The target was gluconokinase from Pseudomonadota: MAAPFWLVMGVSGSGKSTVARALAEHLGGAFIEGDDYHPRRNIELMSQGKALADADRWPWLAAVAEAATRVDTRPVVIACSALKRGYRDLLRERLPGLRVLFLQAGPDLLHARLDARRDHFMKAGLLRSQFADLEPPVGEAGVDVLDVSRPLPAVVEAALRIAG

The starting binder was a nanobody, numbered sequentially along its chain: QVQLVESGGGLVQAGGSLRLSCAASERTFIFLVEGWFRQAPGKEREFVAAINLNGDSTDYADSVKGRFTISRDNNKNTISLQMNSLKPEDTAVYYCAATRSLTEYRDPGRYSHWGQGTQVTVSS

Computed backbone of the complex, before any changes:
Amino acid sequence: MAAPFWLVMGVSGSGKSTVARALAEHLGGAFIEGDDYHPRRNIELMSQGKALADADRWPWLAAVAEAATRVDTRPVVIACSALKRGYRDLLRERLPGLRVLFLQAGPDLLHARLDARRDHFMKAGLLRSQFADLEPPVGEAGVDVLDVSRPLPAVVEAALRIAG
Amino acid sequence: QVQLVESGGGLVQAGGSLRLSCAASERTFIFLVEGWFRQAPGKEREFVAAINLNGDSTDYADSVKGRFTISRDNNKNTISLQMNSLKPEDTAVYYCAATRSLTEYRDPGRYSHWGQGTQVTVSS
């Protein structure tokens, strides 16, 4: 009954890492930060404010999945944007039993949040490209949706209730 | 397999200056944000300064703004922290750190790589 893998997905600024860390702690599992697995090429593109294409993301997503399978502790909770269905399907193939939490927010809310925060170097063009890439996972199996219009602690509490 | 190694710490009188350096052992792994944190005895590790890979964006903790300057030299694969007008409350172990995230860079939990730290002691 307990899911062996969780994916916390959404665009940058949605709170993926905070929610994923809290969920891993609550469930006695391990946390994986998807951003840690970007190859050098992706880092160079992002440093220039350039959006990543699908070809840039496939090696990254494969590395994230591999890292998750190598962890002995269960569950493994992954923070990863995973914006397109094909990306999530790759993760589902590699990580049997994967459950997904989608942190849903509109672009205006996330732009305002990033503008109010002082601890990011995220350029607006990168956020816009993420929304353009986003294929919301509505209707996909094993997906729960969390509205991040609420304060982040309330979103964390909702995630913990979903996980039980 | 990138190692971060700090240098330049030491003992200095209040009002003095120090320059810390952080060298990365290899440039095959690059990061989006690099920064400095510090930890005084009995306190939590706190954010000091951050710089992006291009060097065109920086940020500072309020307590050091105007006194400390973070910079980078990609030819030498180093970042530096120039610390001026030092105060006894700047006494701490200073750590350099690096992350592949553009967000939440003031949170030490976002950083995947850390140096061992260098002691800075500011006497009255």
């Amino acid at each position: 009954m307990a899911a062996p893998f969780w994916l916390v997905m959404g665009v940058s600024g949605s709170g993926k890492s905070t929610v994923a860390r809290a969920l891993a702690e609550h469930l006695g599992g391990a946390f994986i930060e998807g951003d840690d697995y970007h190859p050098r090429r992706n880092i160079e593109l992002m440093s220039q404010g350039k959006a990543l294409a699908d070809a840039d993301r496939w090696p990254w997503l494969a590395a994230v999945a591999e890292a998750a399978t190598r962890v002995d502790t269960r569950p493994v909770v992954i923070a990863c944007s995973a914006l397109k269905r094909g990306y999530r399907d790759l993760l589902r193939e590699r990580l049997p039993g994967l459950r997904v939490l989608f942190l849903q927010a509109g672009p205006d809310l996330l732009h305002a949040r990033l503008d109010a925060r002082r601890d990011h170097f995220m350029k607006a063009g990168l956020l816009r490209s993420q929304f353009a890439d986003l294929e919301p996972p509505v209707g996909e199996a094993g997906v729960d949706v969390l509205d991040v219009s609420r304060p982040l602690p309330a979103v964390v509490e909702a995630a913990l209730r979903i996980a039980g | 397999q990138v190692q971060l190694v700090e240098s330049g710490g030491g003992l200095v009188q209040a009002g003095g200056s120090l320059r810390l350096s952080c060298a990365a052992s290899e440039r095959t792994f690059i990061f989006l944000v690099e920064g400095w944190f510090r930890q005084a005895p009995g306190k939590e590790r706190e954010f000091v300064a951050a710089i992006n890979l291009n060097g065109d964006s920086t940020d500072y903790a309020d307590s050091v703004k105007g006194r400390f300057t973070i910079s980078r030299d990609n030819n030498k694969n180093t970042i530096s922290l120039q610390m001026n007008s030092l105060k006894p409350e700047d006494t701490a172990v200073y750590y350099c750190a690096a992350t592949r995230s553009l967000t939440e860079y003031r949170d030490p939990g976002r950083y995947s790589h850390w140096g061992q730290g260098t002691q800075v002691t500011v006497s009255s």

All structures and effects on binding described here were inferred by computation, and none was measured.

Trial 1 combined p.Asn52Phe in the binder's CDR2 with p.Gly109Glu in its CDR3. Asn52 had rested against target Phe121, while Gly109 had only grazed target Arg21. The pair ranked far lower than the starting nanobody, which remained the current lead. No reliable binding pose emerged, so contacts could not explain the result, and neither mutation could be blamed individually.

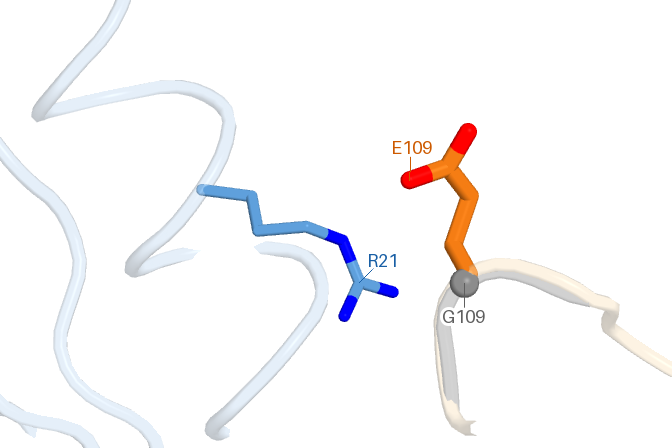
The p.Gly109Glu mutation beside target Arg21, with the old residue in gray, the new one in orange and the target in blue. In every panel, a dashed line is a polar contact in that particular model; the discussion ignores those that don't recur across predictions.

Trial 2 introduced p.Arg100Tyr in CDR3, where the arginine had hydrogen-bonded to the backbone of target Asp36 and His38 and lain against Asp36 and Ile43. The mutation was predicted to be strongly deleterious. The variant could not be placed on the target with confidence. A rigid, uncharged ring probably could not reproduce the bonds made by a flexible, positively charged side chain.

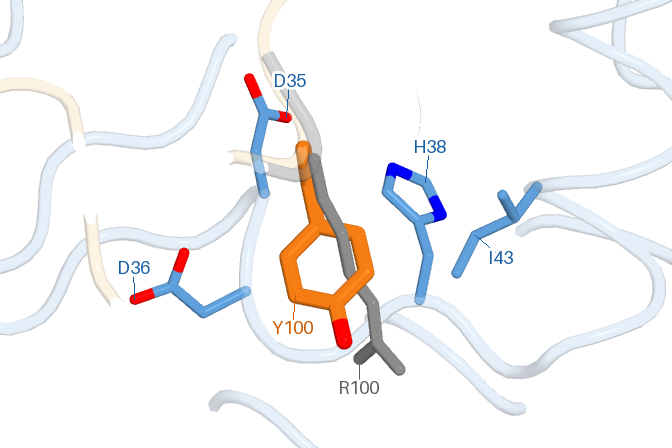
The p.Arg100Tyr mutation with target Asp35, Asp36, His38 and Ile43.

Trial 3 changed two CDR2 neighbors through p.Ile51Leu and p.Asn52Ser. Ile51 had made marginal contact with target Phe121, and Asn52 had sat against that ring. The variant scored below the current lead. Leu51 stayed peripheral and Ser52 still met Phe121, so the contacts offered no clear explanation.

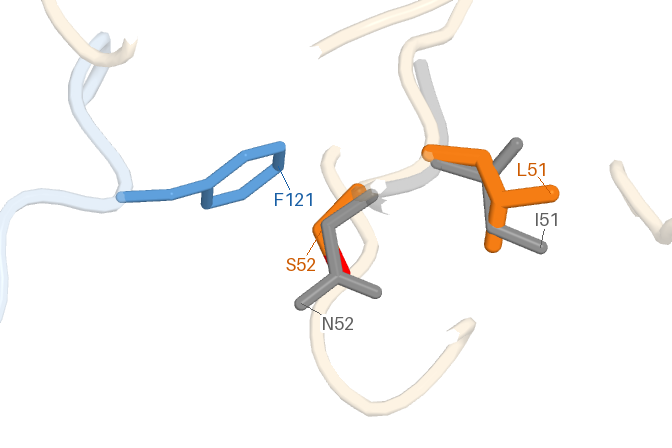
The p.Ile51Leu and p.Asn52Ser mutations near target Phe121.

Trial 4 tested p.Arg100Ala, replacing the CDR3 arginine that reached target Asp36, His38 and Ile43. This was expected to hurt binding greatly. No dependable complex was obtained, plausibly because a methyl group could neither reach the target backbone nor donate hydrogen bonds to it.

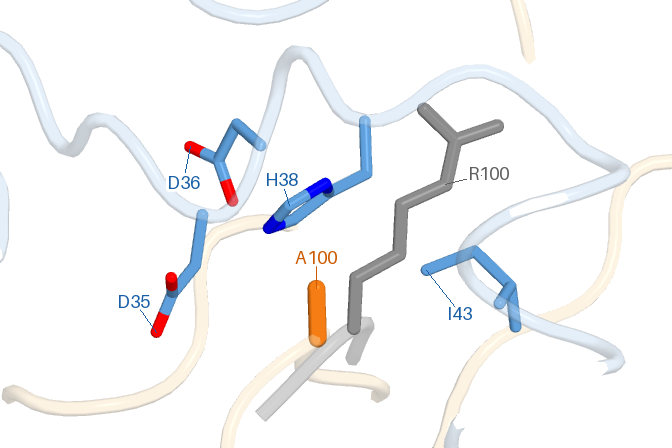
The p.Arg100Ala mutation shown with target Asp35, Asp36, His38 and Ile43.

Trial 5 made p.Tyr105His in CDR3. The tyrosine had lain along target Asp119, His120 and Phe121, hydrogen-bonding to the backbone of Arg118 and pairing its own backbone with that of Asp119. The variant ranked higher and became the current lead. His105 kept contact with Asp119 and Phe121 but lacked those hydrogen bonds. Elsewhere, binder framework residue Asp62 gained a salt bridge to target Arg118, binder Arg106 came near that same positive charge, and binder Arg100 no longer lay against target Asp36. The smaller ring may have let the target loop settle differently, with the new salt bridge offsetting the losses.

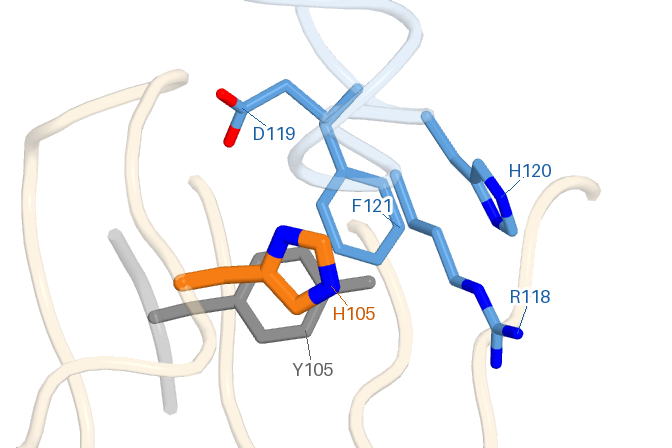
The p.Tyr105His mutation alongside target Arg118, Asp119, His120 and Phe121.

Trial 6 paired p.Leu32Phe in CDR1 with p.Glu104Gln in CDR3. Leu32 had nestled against Ile43, Met46 and Ser47 on a target helix. Glu104 had lain against target Arg117, forming a salt bridge, and had made a backbone hydrogen bond to target Asp119. By the score, the variant was far inferior. Phe32 exchanged Ile43 for target Phe121, and neutral Gln104 retained a backbone link to Asp119 but no salt bridge. The bridges from binder Asp62 to target Arg118 and from binder Arg110 to target Glu33 also disappeared. Added bulk, lost charge or both might have shifted the wider interface.

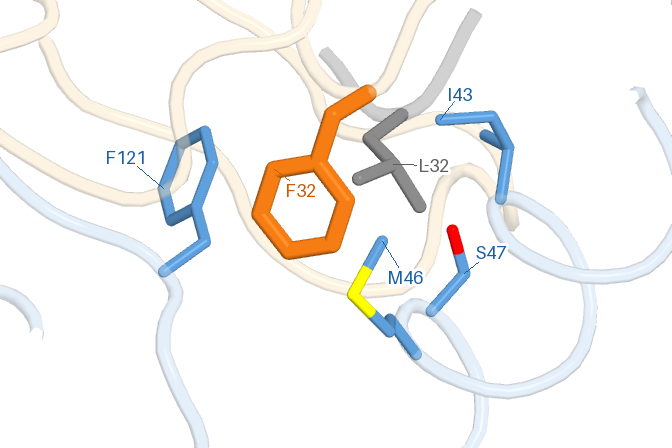
The p.Leu32Phe mutation among target Ile43, Met46, Ser47 and Phe121.

Trial 7 applied p.Asp59Gly to a CDR2 residue that had leaned on target His120. The change was predicted to be deleterious. Gly59 merely brushed target Phe121, and binder Asp62 lost its salt bridge to target Arg118, although binder Arg100 regained contact with target Asp36. The aspartate side chain may have helped hold the target loop in position.

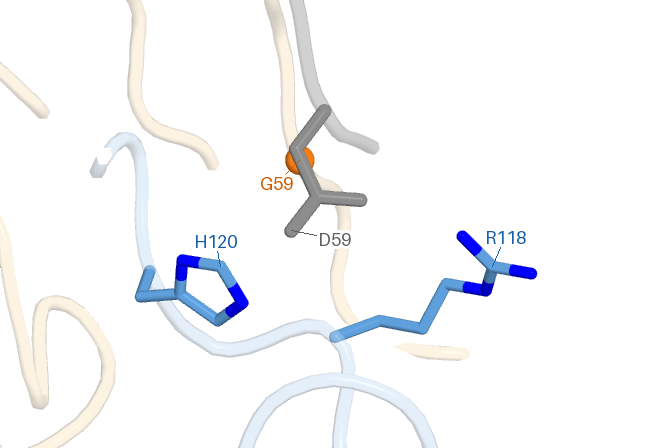
The p.Asp59Gly mutation with target Arg118 and His120.

Trial 8 brought p.Arg100Lys into CDR3. In the current lead, the arginine hydrogen-bonded to the backbone of target His38 and touched Ile43. Lysine was predicted to be beneficial and was carried forward with His105. It bonded to the backbones of both Asp36 and His38 and fitted against Asp36 and Ile43. Its compact ammonium group probably suited these backbone oxygens better than arginine's broad guanidinium, while preserving the charge and most of the reach.

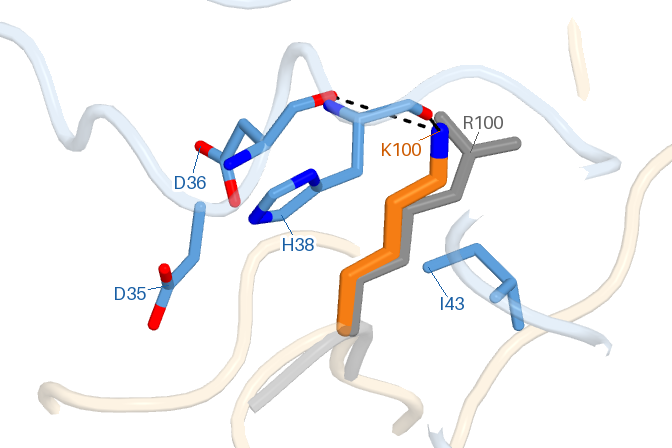
The p.Arg100Lys mutation next to target Asp35, Asp36, His38 and Ile43.

Trial 9 examined p.Asn54Ser in CDR2, where the asparagine had hydrogen-bonded to the backbone of target Ser47. The mutation was predicted to be neutral and was not kept. Ser54 made only faint contact with Ser47, suggesting that the original bond contributed little.

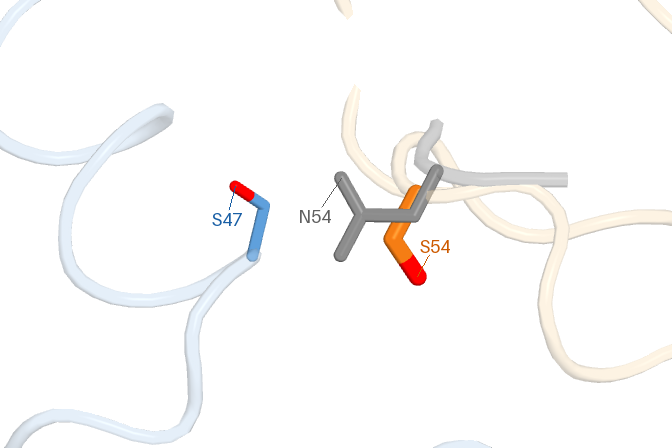
The p.Asn54Ser mutation beside target Ser47.

Trial 10 used p.Arg106Lys at a CDR3 position whose positive charge had sat close to that of target Arg118. The variant ranked about level with the current lead, which stayed in place. Lys106 had no persistent target contact, while binder Ile30 picked up one with target Glu44. Any relief of charge repulsion was apparently too small to matter.

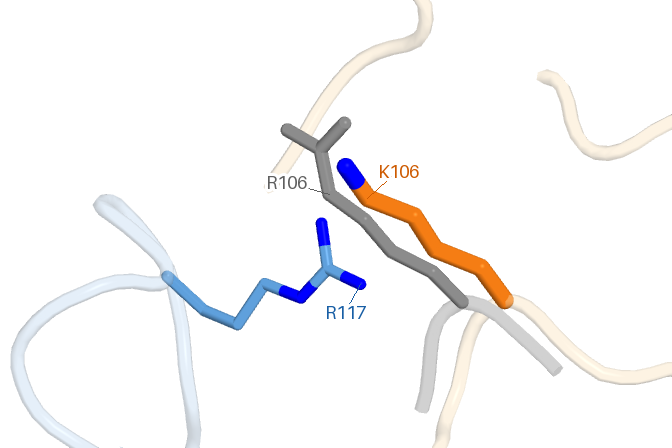
The p.Arg106Lys mutation shown with target Arg117.

Trial 11 joined p.Phe31Glu in CDR1 to p.Gly109Leu in CDR3. Phe31 had scarcely reached target Ile43, and the backbone of Gly109 by then hydrogen-bonded to target Arg21. Together the mutations were expected to hurt. Glu31 remained marginal, Leu109 kept the hydrogen bond and added packing against Arg21, and binder Lys100 gained contact with target Asp35. These contacts did not account for the decline. Replacing an aromatic ring with a charge might have unsettled CDR1, but neither mutation was tested alone.

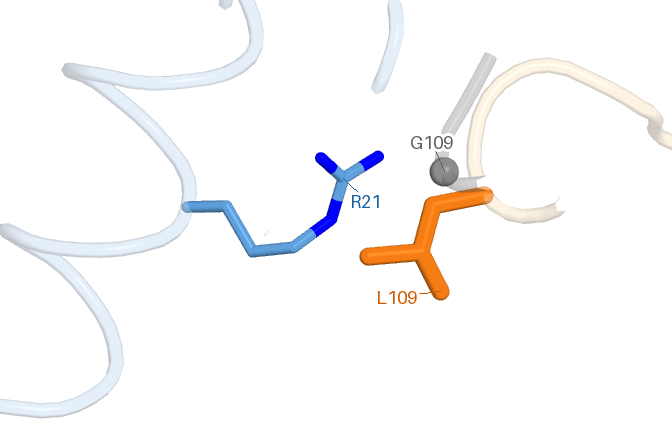
The p.Gly109Leu mutation near target Arg21.

Trial 12 combined p.Phe31Tyr in CDR1 with p.Asn52Glu in CDR2. Phe31 had skimmed target Ile43, and Asn52 had bordered target Phe121. The variant scored far below the current lead. Tyr31 stayed peripheral, while Glu52 kept the Phe121 contact and formed a salt bridge with target Lys123. CDR3 gained backbone bonds to that target loop, but binder Leu53, Asp59 and Ser101 lost their respective interactions with target Ser47, His120 and Asp35. The new salt bridge may have come at the cost of a poorer overall fit, or of a partly buried charge beside Phe121.

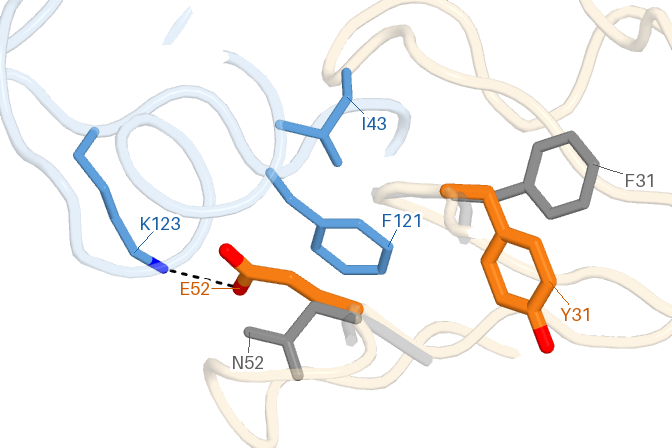
The p.Asn52Glu and p.Phe31Tyr mutations with target Ile43, Phe121 and Lys123.

Trial 13 introduced p.Thr28Leu in CDR1 and p.Asp59Glu in CDR2. The backbone of Thr28 had hydrogen-bonded to target Arg40, and Asp59 had rested on target His120. This combination ranked much lower. Leu28 hardly touched Arg40, Glu59 lay against target Arg118 and Phe121 instead of His120, and binder Glu104 lost its backbone bond to target Asp119. Together with the glycine result, this suggested that aspartate's length mattered at position 59, though the CDR1 change could also have been responsible.

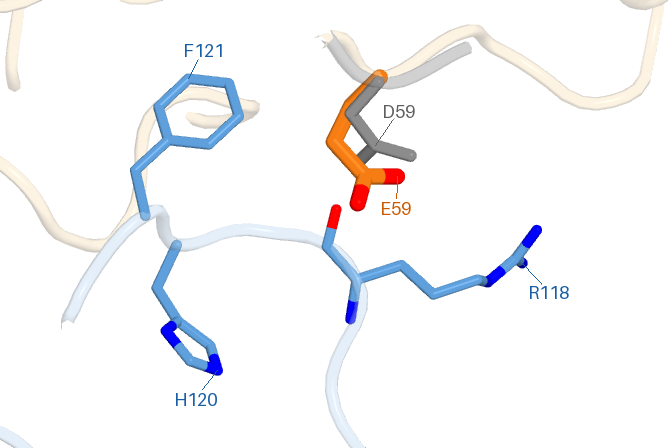
The p.Asp59Glu mutation among target Arg118, His120 and Phe121.

Trial 14 made p.Lys100Ile in CDR3, replacing the lysine that bonded to the backbone of target Asp36 and His38 and touched Ile43. Isoleucine was far inferior by the score. No convincing pose was found. A branched hydrocarbon might have suited Ile43, but it presumably left the backbone oxygens without a partner.

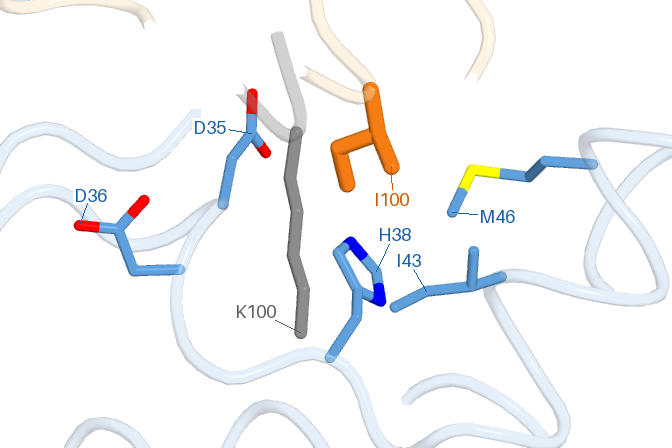
The p.Lys100Ile mutation with target Asp35, Asp36, His38, Ile43 and Met46.

Trial 15 coupled p.Phe29Val in CDR1 with p.Gly109Phe in CDR3. Phe29 had only brushed target Arg40, and Gly109 had made a backbone hydrogen bond to target Arg21. The variant scored above the current lead and replaced it. Val29 remained marginal, Phe109 lay against Arg21 in place of the hydrogen bond, and binder Arg27 gained a backbone bond to Arg40. An aromatic face beside arginine could have supplied a cation–π interaction, and valine could have let CDR1 adjust, but the two contributions were not separated.

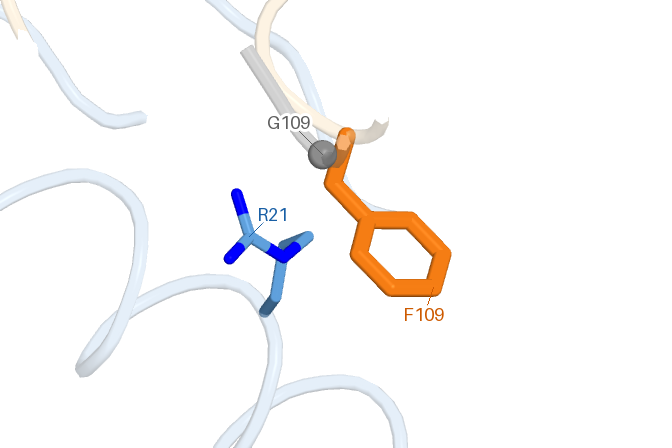
The p.Gly109Phe mutation beside target Arg21.

Trial 16 tested p.Lys100Thr at the CDR3 position that still engaged target Asp36, His38 and Ile43. The mutation was predicted to be severely deleterious and was discarded. The binder had no well-defined placement. Although polar, threonine was probably too short to reach the target backbone, and it lacked the positive charge.

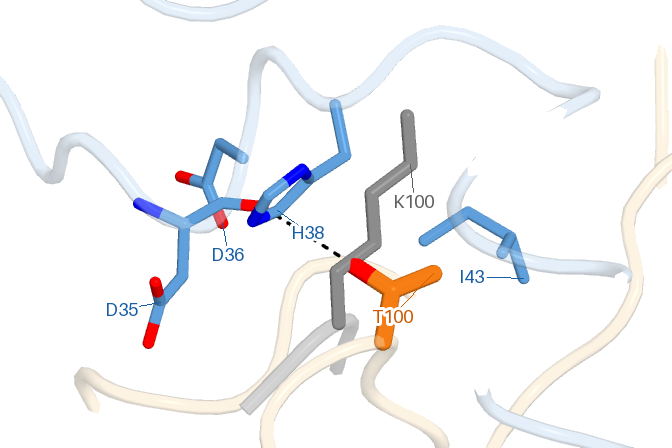
The p.Lys100Thr mutation near target Asp35, Asp36, His38 and Ile43.

The best design overall came from trial 15 and carried p.Phe29Val, p.Arg100Lys, p.Tyr105His and p.Gly109Phe. It ranked far higher than the starting nanobody, and its interface was predicted with confidence.

Its sequence was: QVQLVESGGGLVQAGGSLRLSCAASERTVIFLVEGWFRQAPGKEREFVAAINLNGDSTDYADSVKGRFTISRDNNKNTISLQMNSLKPEDTAVYYCAATKSLTEHRDPFRYSHWGQGTQVTVSS

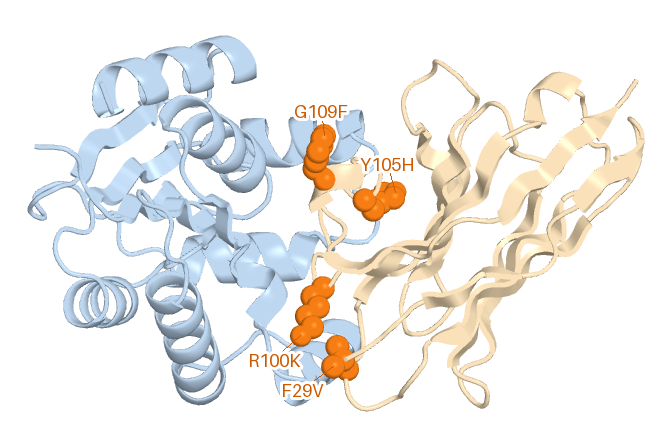
The whole final complex, with the target in pale blue, the binder in pale orange and the side chains that differ from the start as orange spheres.

The predictions most clearly favored a long, positively charged hydrogen-bond donor at binder position 100, facing the backbone of target Asp36 and His38. Lysine was superior to arginine, whereas tyrosine, alanine, isoleucine and threonine all scored very poorly. Target Phe121 formed another center of the modelled interface, surrounded by binder Val33, Ala50, Asn52, Ser57, Leu102 and His105. There the predictions preferred histidine to tyrosine at 105 and favored keeping Asp59, which joined Asp62 in pairing with target Arg118 in the final model.

The favored design also kept aliphatic Ile30 and Leu32 against target Ile43, acidic Asp107 opposite target Arg21, and basic Arg110 opposite target Glu33 and Asp35. An aromatic residue at 109 was favored in combination with Val29, while binder positions 54 and 106 tolerated conservative changes. The predictions argued against removing the charge at 100 or the side chain at 59. Less certainly, because the evidence came from paired mutations, they argued against replacing Asn52, enlarging Leu32 or neutralizing Glu104, and against accepting a new salt bridge when established contacts were lost with it.